An exposed β-strand poses a double chemical problem for a binder: its backbone offers hydrogen bonds only in a fixed geometry, and the side chains around it must be accommodated at the same time. This site on the chaperone NapD from Roseobacteraceae combined such a strand with a neighbouring helix and loops. All structures and binding effects described here were predicted by computation, and none was measured in a laboratory.

The target sequence: MNICGCLIHIAPGQEAVARAAMETTPGVEIHAESEDGRFVIVVEDTEEKFASETIVALHKLPGMLSITLSFHHFEERADDPVRPIPQHPQTARGLTHDRI

The starting nanobody (VHH): DVQLVESGGGLVQPGGSLRLSCVASGFTFSSYYMGWVRQAPGKGLEWVSEIYTDGDTWYADSVKGRFAISRDNAKNTLYLQMNRLKPEDTAVYYCARGEGPGEFKLYAGQGTQVTVSS

This is the structural model for those sequences.
Amino acid sequence: MNICGCLIHIAPGQEAVARAAMETTPGVEIHAESEDGRFVIVVEDTEEKFASETIVALHKLPGMLSITLSFHHFEERADDPVRPIPQHPQTARGLTHDRI
Amino acid sequence: DVQLVESGGGLVQPGGSLRLSCVASGFTFSSYYMGWVRQAPGKGLEWVSEIYTDGDTWYADSVKGRFAISRDNAKNTLYLQMNRLKPEDTAVYYCARGEGPGEFKLYAGQGTQVTVSS
Repeated sequence: MNICGCLIHIAPGQEAVARAAMETTPGVEIHAESEDGRFVIVVEDTEEKFASETIVALHKLPGMLSITLSFHHFEERADDPVRPIPQHPQTARGLTHDRI
Repeated sequence: DVQLVESGGGLVQPGGSLRLSCVASGFTFSSYYMGWVRQAPGKGLEWVSEIYTDGDTWYADSVKGRFAISRDNAKNTLYLQMNRLKPEDTAVYYCARGEGPGEFKLYAGQGTQVTVSS
């Protein structure tokens, strides 16, 4: 069973609608909400849908501005945090167990 | 506000080629690594490729050797050249902004549809 932590940002004025939609979506748990409409959520596989399919539905939520996802690529460069976005890729497919 | 606008999709026969574009606005494009993800019909999101600010590129095994990612920082544009397309490449393609190790941010938008069919 796959589990994915996500950060989703919802437009001002749409938070209540988006929260309700997430709360009623199987496999989604809201863990935190900020004052500026950012939600920290966890998305799990269900018997009916993989977490990655549920993430597609979240991308279409009313007021959705962005969703930040992990695509794990285990073997690449480590520790490059200094530049504006010093990033190392991680694959989300195949043998890594990450479905997003 | 950040916007990423994908284009260049279409219907193509197996073995054909397409070039996708993603025009970015609302942030300093040259300071971010960028990537492509795709969503096949009835499936979840799949990471496809990414390009760093220094020009290094990475590919999913399923597209390596067939796809080429590139960027033009002067035009705030990300590209994906797709060659030798297969039916399994059929998907909506989204460009995404790099946020942290293995992390991408997808913005609101429709993506661009690629359909590979006989």

Residues are numbered sequentially along each chain, without an antibody numbering scheme. At the start, binder Gly102, Phe104, Leu106 and Ala108 made backbone hydrogen bonds with target Phe71, Leu69, Ile67 and Leu65, respectively. Binder Gln39, Leu45 and Tyr94 lay against the target's helix. Each design was made from, and compared with, the best so far, called the working design.

## Design 1: Tyr107Gln

Binder Tyr107, which touched target Ser66 and made a backbone hydrogen bond to target His59, became glutamine. Predicted binding was weaker, and the edit was dropped. The binder could no longer be placed reliably on the target. Glutamine has the same backbone groups, so the loss probably arose from removing the aromatic side chain.

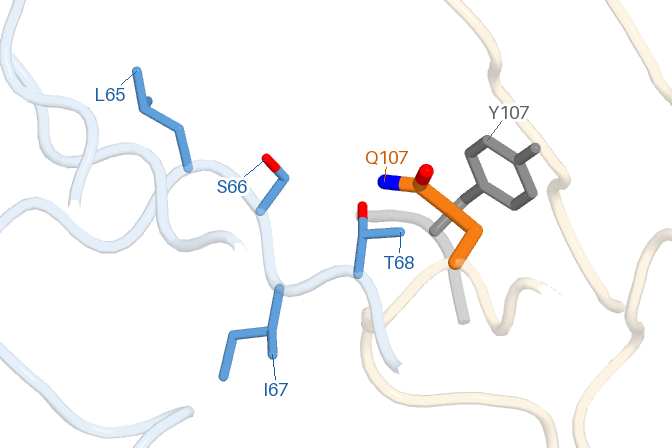
Tyr107Gln, with the old side chain in gray, the new one in orange, and target Leu65, Ser66, Ile67 and Thr68 in blue. Here and below, any dashes link polar atoms that lie close in one sampled model; the description keeps to bonds found in a majority of the models.

## Design 2: Glu99Ser

Glu99Ser shortened a binder side chain that rested against target Thr68. The edit was expected to hurt, so the starting sequence remained the working design. No dependable binding arrangement emerged, leaving it unclear whether glutamate's reach or its charge mattered.

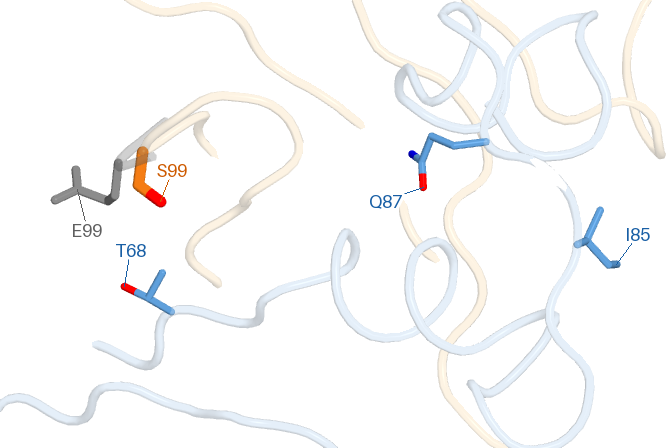
Glu99Ser with target Thr68, Ile85 and Gln87.

## Design 3: Tyr32Ile and Tyr33Thr

These edits replaced neighbouring tyrosines in the binder's CDR1 loop, neither in regular contact with the target. Predicted binding was essentially unchanged, and neither edit was kept. The binder shifted, but the smaller side chains formed no lasting contacts either.

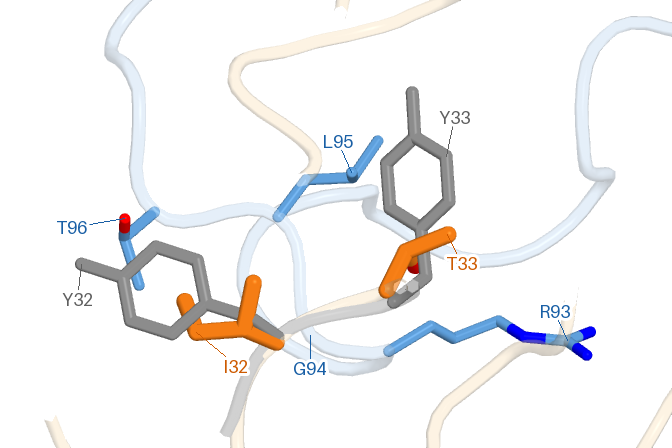
Tyr32Ile and Tyr33Thr near target Arg93 to Thr96, with the old binder overlaid on the new pose.

## Design 4: Phe104Ile

Binder Phe104, which paired with the backbone of target Leu69 and leaned against target Phe71, became isoleucine. By the model, this design was more likely to bind, and it became the working design.

Ile104 kept both interactions and also nestled against Leu69. As the binder shifted, its Glu103 gained a hydrogen bond to target Ser70 and its Leu106 gained packing with target Ile67, while its Val37 left Phe71. Isoleucine is compact and branched at the β-carbon, a shape that favors strands, and it may have let the two strands fit more closely.

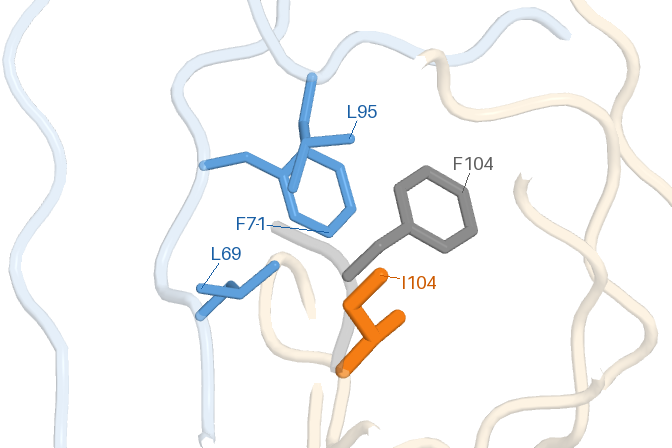
Phe104Ile with target Leu69, Phe71 and Leu95.

## Design 5: Ile104Tyr

Ile104Tyr put a ring back where the binder's isoleucine met target Leu69 and Phe71. Predicted binding was far weaker, and Ile104 stayed. The model found no convincing placement for the binder. Since phenylalanine had been accommodated, bulk alone seemed an incomplete explanation; tyrosine's hydroxyl may also have been costly to bury among nonpolar groups.

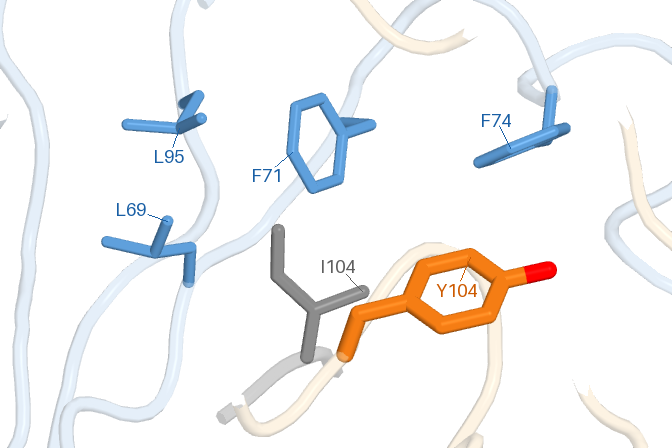
Ile104Tyr with target Leu69, Phe71, Phe74 and Leu95.

## Design 6: Trp58Asn

In the binder's CDR2, Trp58 only grazed target Glu75. Replacing it with asparagine was expected to help, and the edit was carried forward. Asn58 had no regular partner, and in the shifted complex binder Ile104 lost its packing with target Leu69. These contacts did not explain the gain.

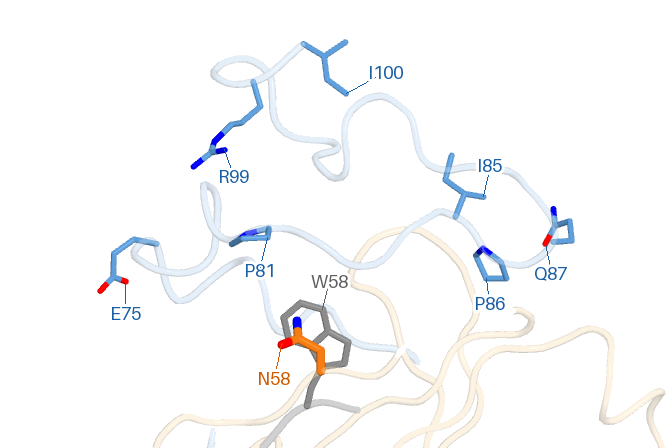
Trp58Asn with target residues including Glu75, Pro81 and Ile85.

## Design 7: Glu99Ser

Glu99Ser was now made alongside Ile104 and Asn58, with the binder's glutamate still touching target Thr68. The result was less likely to bind, by the model, and was set aside. Ser99 merely brushed target Thr68 and Arg93, while Thr68 traded its contact with binder Lys105 for one with binder Glu103. Serine may have been too short to support this region in either background.

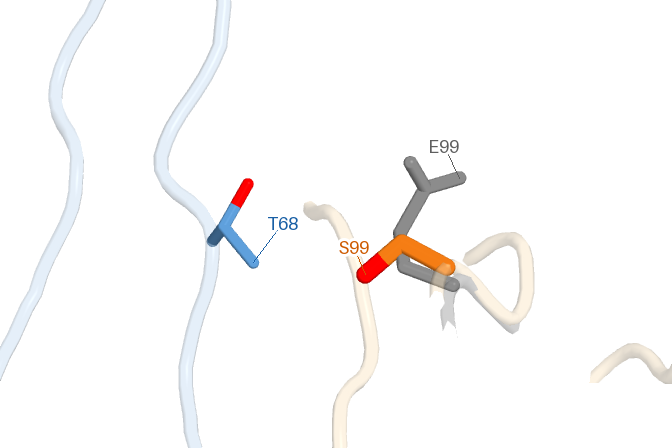
Glu99Ser beside target Thr68, with the old binder overlaid on the new pose.

## Design 8: Tyr33Asp

Binder Tyr33, which had no consistent target partner, became aspartate. This was expected to be a stronger binder and took over as the working design. Asp33 touched target Leu95, and binder Ile104 regained its packing with target Leu69. A carboxylate is no natural match for leucine, so the benefit may have come from the accompanying shift of the binder.

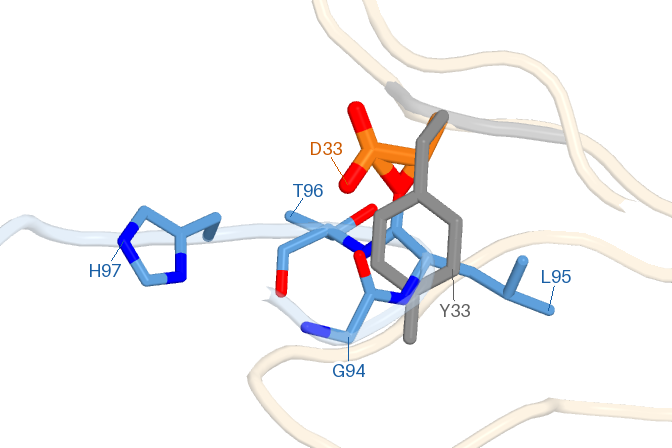
Tyr33Asp near target Gly94 to His97, with the old binder overlaid on the new pose.

## Design 9: Glu50Lys and Gly102Arg

Both edits added positive charge to the binder. Glu50 had no persistent contact, whereas Gly102 paired with the backbone of target Phe71. Together they weakened predicted binding and were discarded.

Lys50 found no partner. Arg102 kept the backbone bond and lay against target Phe71, His72 and Glu75, and binder Ile104 gained contact with Phe71. The added contacts did not account for the decline, and neither edit could be blamed alone.

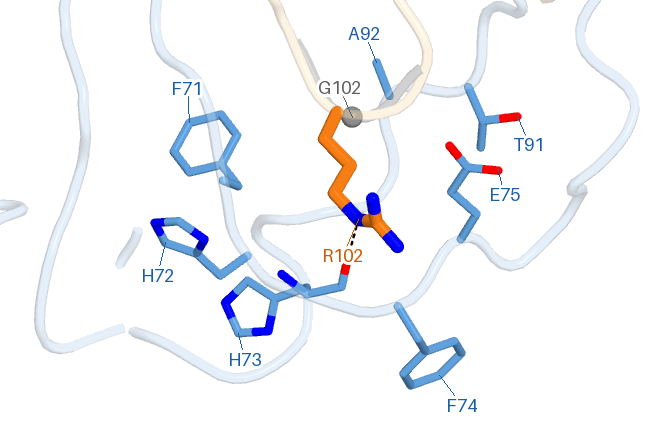
Gly102Arg near target Phe71 to Glu75, with the old binder overlaid on the new pose.

## Design 10: Glu103Val and Lys105Thr

These edits replaced long, charged side chains on the binder's pairing strand. Glu103 had touched target Thr68 and Ser70, and Lys105 target Ser66 and Thr68. Predicted binding was stronger, and both edits entered the working design.

Val103 rested against Ser70, while Thr105 both touched Thr68 and hydrogen-bonded to it. Binder Ile104 gained contact with target Phe71, and binder Glu99 lost its contact with Thr68. The β-branched residues plausibly steadied the strand and suited the short target side chains opposite, although their separate contributions were not tested.

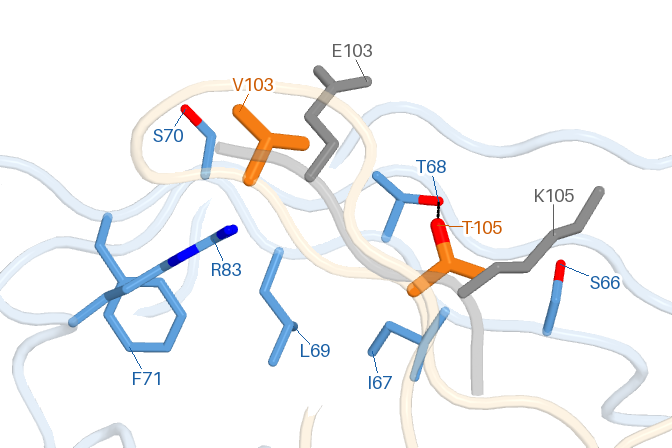
Glu103Val and Lys105Thr with target Ser66 to Phe71 and Arg83.

## Design 11: Tyr52Met

Binder Tyr52, by now without a regular target contact, became methionine. The model rated this design about as likely to bind, so tyrosine was retained. Met52 reached target Arg93, but this contact away from the paired strands apparently added little.

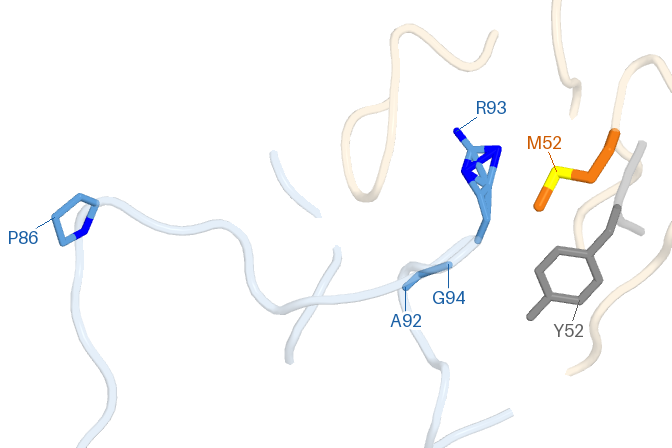
Tyr52Met with target Pro86, Ala92, Arg93 and Gly94.

## Design 12: Asp56Ile

Asp56Ile made a charged residue hydrophobic at a binder CDR2 position with no settled target partner. It was expected neither to help nor to hurt, and was not kept. Ile56 also stayed unengaged, which probably explained the indifference.

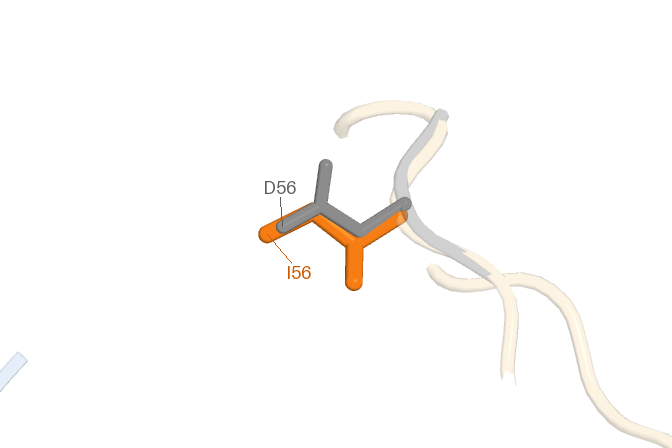
Asp56Ile, with the old binder overlaid on the new pose and no target residue near enough to draw.

## Design 13: Asp33Ser

Binder Asp33, which at this stage only skimmed target Arg83, became serine. Predicted binding held level, and Asp33 stayed. Ser33 made no lasting contact, while binder Val37, Leu45 and Trp47 moved against target Phe71. A negative charge at position 33 therefore seemed dispensable in this background.

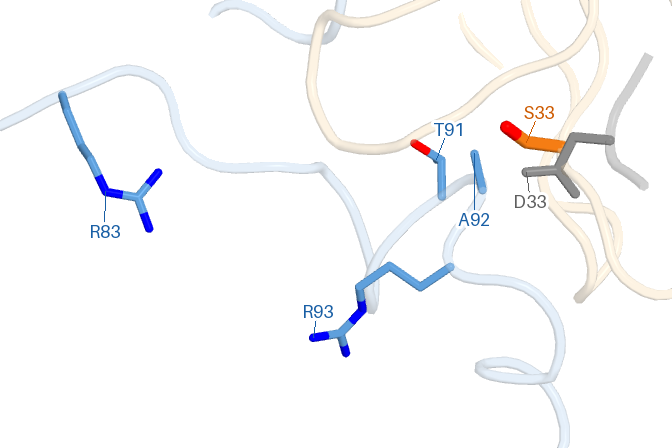
Asp33Ser with target Arg83, Thr91, Ala92 and Arg93.

## Design 14: Ser31Asp

Ser31Asp added a charge at a binder CDR1 position that did not engage the target. Little changed in predicted binding, and the working design stood. Asp31 likewise had no consistent partner, so its charge presumably had little to act on.

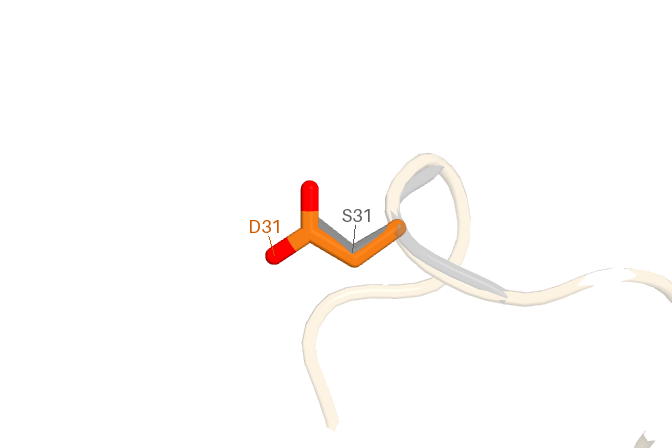
Ser31Asp, with the old binder overlaid on the new pose and no target residue near enough to draw.

## Design 15: Asp56Glu

Asp56Glu lengthened the binder's unengaged aspartate while preserving its charge. This was expected to be a comparable binder and was not adopted. Glu56 formed no stable contact. With aspartate, isoleucine and glutamate faring alike, the position appeared permissive.

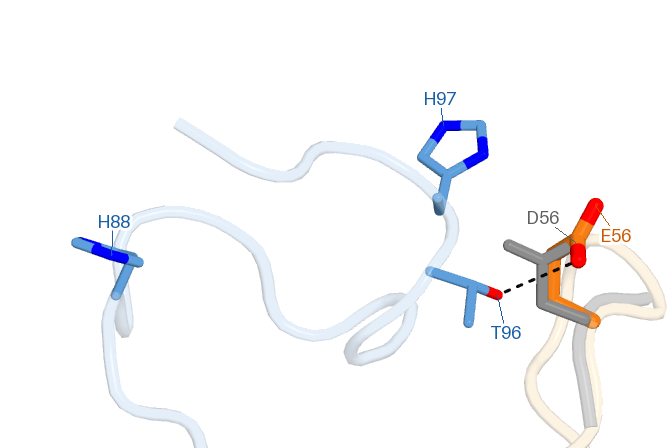
Asp56Glu with target His88, Thr96 and His97.

## Design 16: Tyr52Trp and Leu106Ile

Binder Tyr52, which lacked a regular partner, became tryptophan. Binder Leu106, which touched target His59 and Ile67 and paired with the latter's backbone, became isoleucine. Predicted binding was about the same, and both edits were left behind.

Ile106 kept the backbone bond and the His59 contact but lost its packing with Ile67. Trp52 met target Arg93 and Gly94, binder Trp47 reached target Phe71, and binder Glu50 and Ile104 reached target Leu95. Gains and losses may have cancelled, or each may have been small.

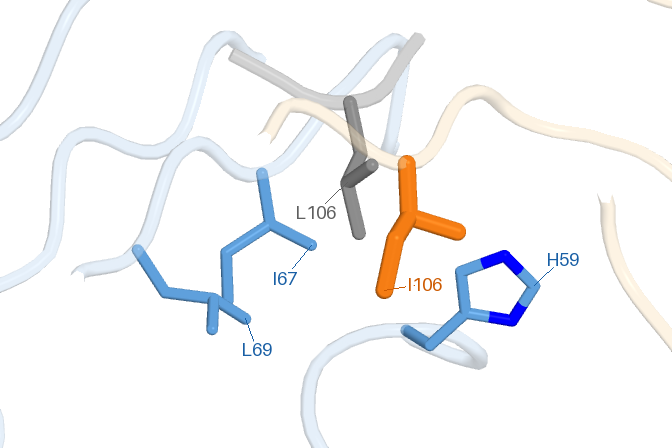
Leu106Ile with target His59, Ile67 and Leu69.

## Design 17: Thr53Glu and Asn58Leu

These edits changed binder CDR2 residues that had no sustained target contact. The pair was neutral for predicted binding and was not retained. Neither new residue engaged the target. Leucine's apparent acceptability suggested that the earlier gain at position 58 owed more to removing tryptophan than to adding asparagine.

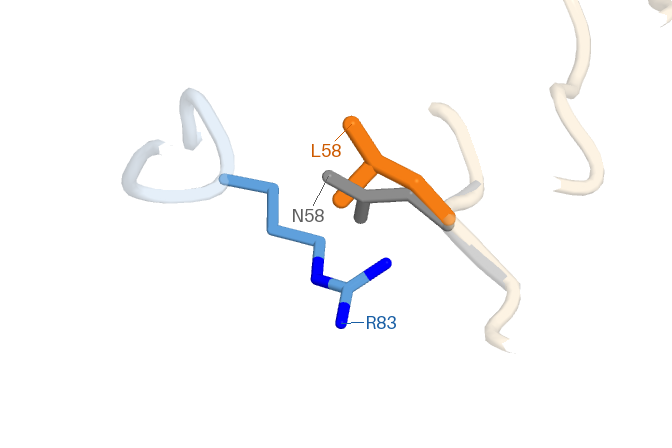
Asn58Leu near target Arg83, with the old binder overlaid on the new pose.

## Design 18: Gly102Ile and Tyr107Leu

Binder Gly102, paired with the backbone of target Phe71, became isoleucine. Binder Tyr107, touching target Ser66 and bonded through its backbone to target His59, became leucine. The combination was expected to hurt and was rejected.

Those interactions all survived, and binder Trp47 gained contact with Phe71, so the contacts offered no clear reason. The result echoed earlier setbacks involving each position, but it could not be assigned to either edit.

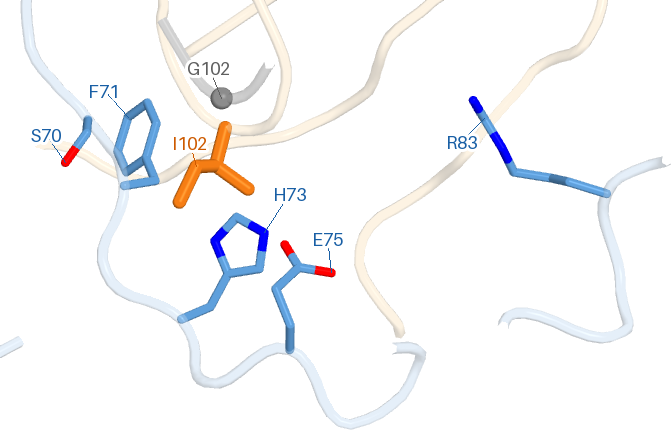
Gly102Ile with target Ser70, Phe71, His73, Glu75 and Arg83.

## Design 19: Leu106Phe

Leu106Phe enlarged the binder side chain lying against His59 of the target's helix and Ile67 of its strand. By the model, this design was far less likely to bind, and leucine stayed.

Phe106 kept the backbone bond and the His59 contact, but its packing moved from Ile67 to target Leu69. Binder Leu45 lost a backbone hydrogen bond with target Ser52. Target Arg93 gained a contact with binder Tyr52 and a salt bridge with binder Asp56, which did not compensate. The ring was probably too large for this space and displaced the binder from the helix.

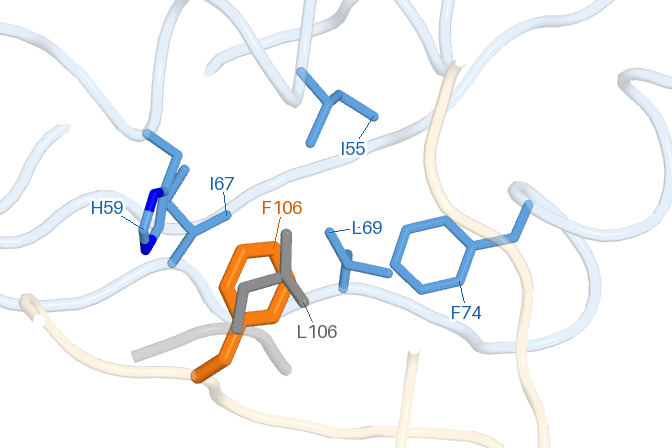
Leu106Phe with target Ile55, His59, Ile67, Leu69 and Phe74.

## What the predictions favored

The best overall was design 10, carrying Tyr33Asp, Trp58Asn, Glu103Val, Phe104Ile and Lys105Thr. Its predicted binding was far stronger than that of the start, and its interface was modelled with confidence.

Its sequence: DVQLVESGGGLVQPGGSLRLSCVASGFTFSSYDMGWVRQAPGKGLEWVSEIYTDGDTNYADSVKGRFAISRDNAKNTLYLQMNRLKPEDTAVYYCARGEGPGVITLYAGQGTQVTVSS

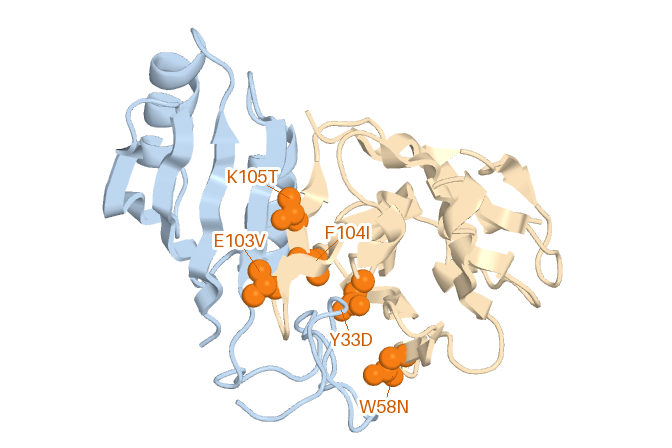
The final complex, with the target in pale blue, the binder in pale orange and side chains differing from the start as orange spheres.

The predictions favored a binder that extended the target's sheet, with positions 102, 104, 106 and 108 pairing through their backbones with target Phe71, Leu69, Ile67 and Leu65. Around this core, binder Gln39 and Leu45 covered target Val56, Leu45 bonded to target Ser52, and binder Tyr94 met target His59. Target Arg83 formed a salt bridge with binder Glu50 and a hydrogen bond with the backbone of binder Gly100.

Along the binder's strand, the model preferred aliphatic side chains at the hydrophobic contacts: isoleucine at 104 and leucine at 106, where isoleucine also seemed tolerable. Valine at 103 and threonine at 105 were favored as a pair opposite target Ser70 and Thr68. Tyr107 and Glu99 were best retained, as, less certainly, were Gly102 and Glu50. In the CDR1 and CDR2 loops, aspartate or serine at 33 and a residue smaller than tryptophan at 58 were favored, while most other edits made little difference.

The clearest things to avoid, by these predictions, were tyrosine at 104 and phenylalanine at 106. Extra contacts with the target's outlying residues were a poor guide to predicted binding, which appeared to depend more on compact side chains fitting along the paired strands.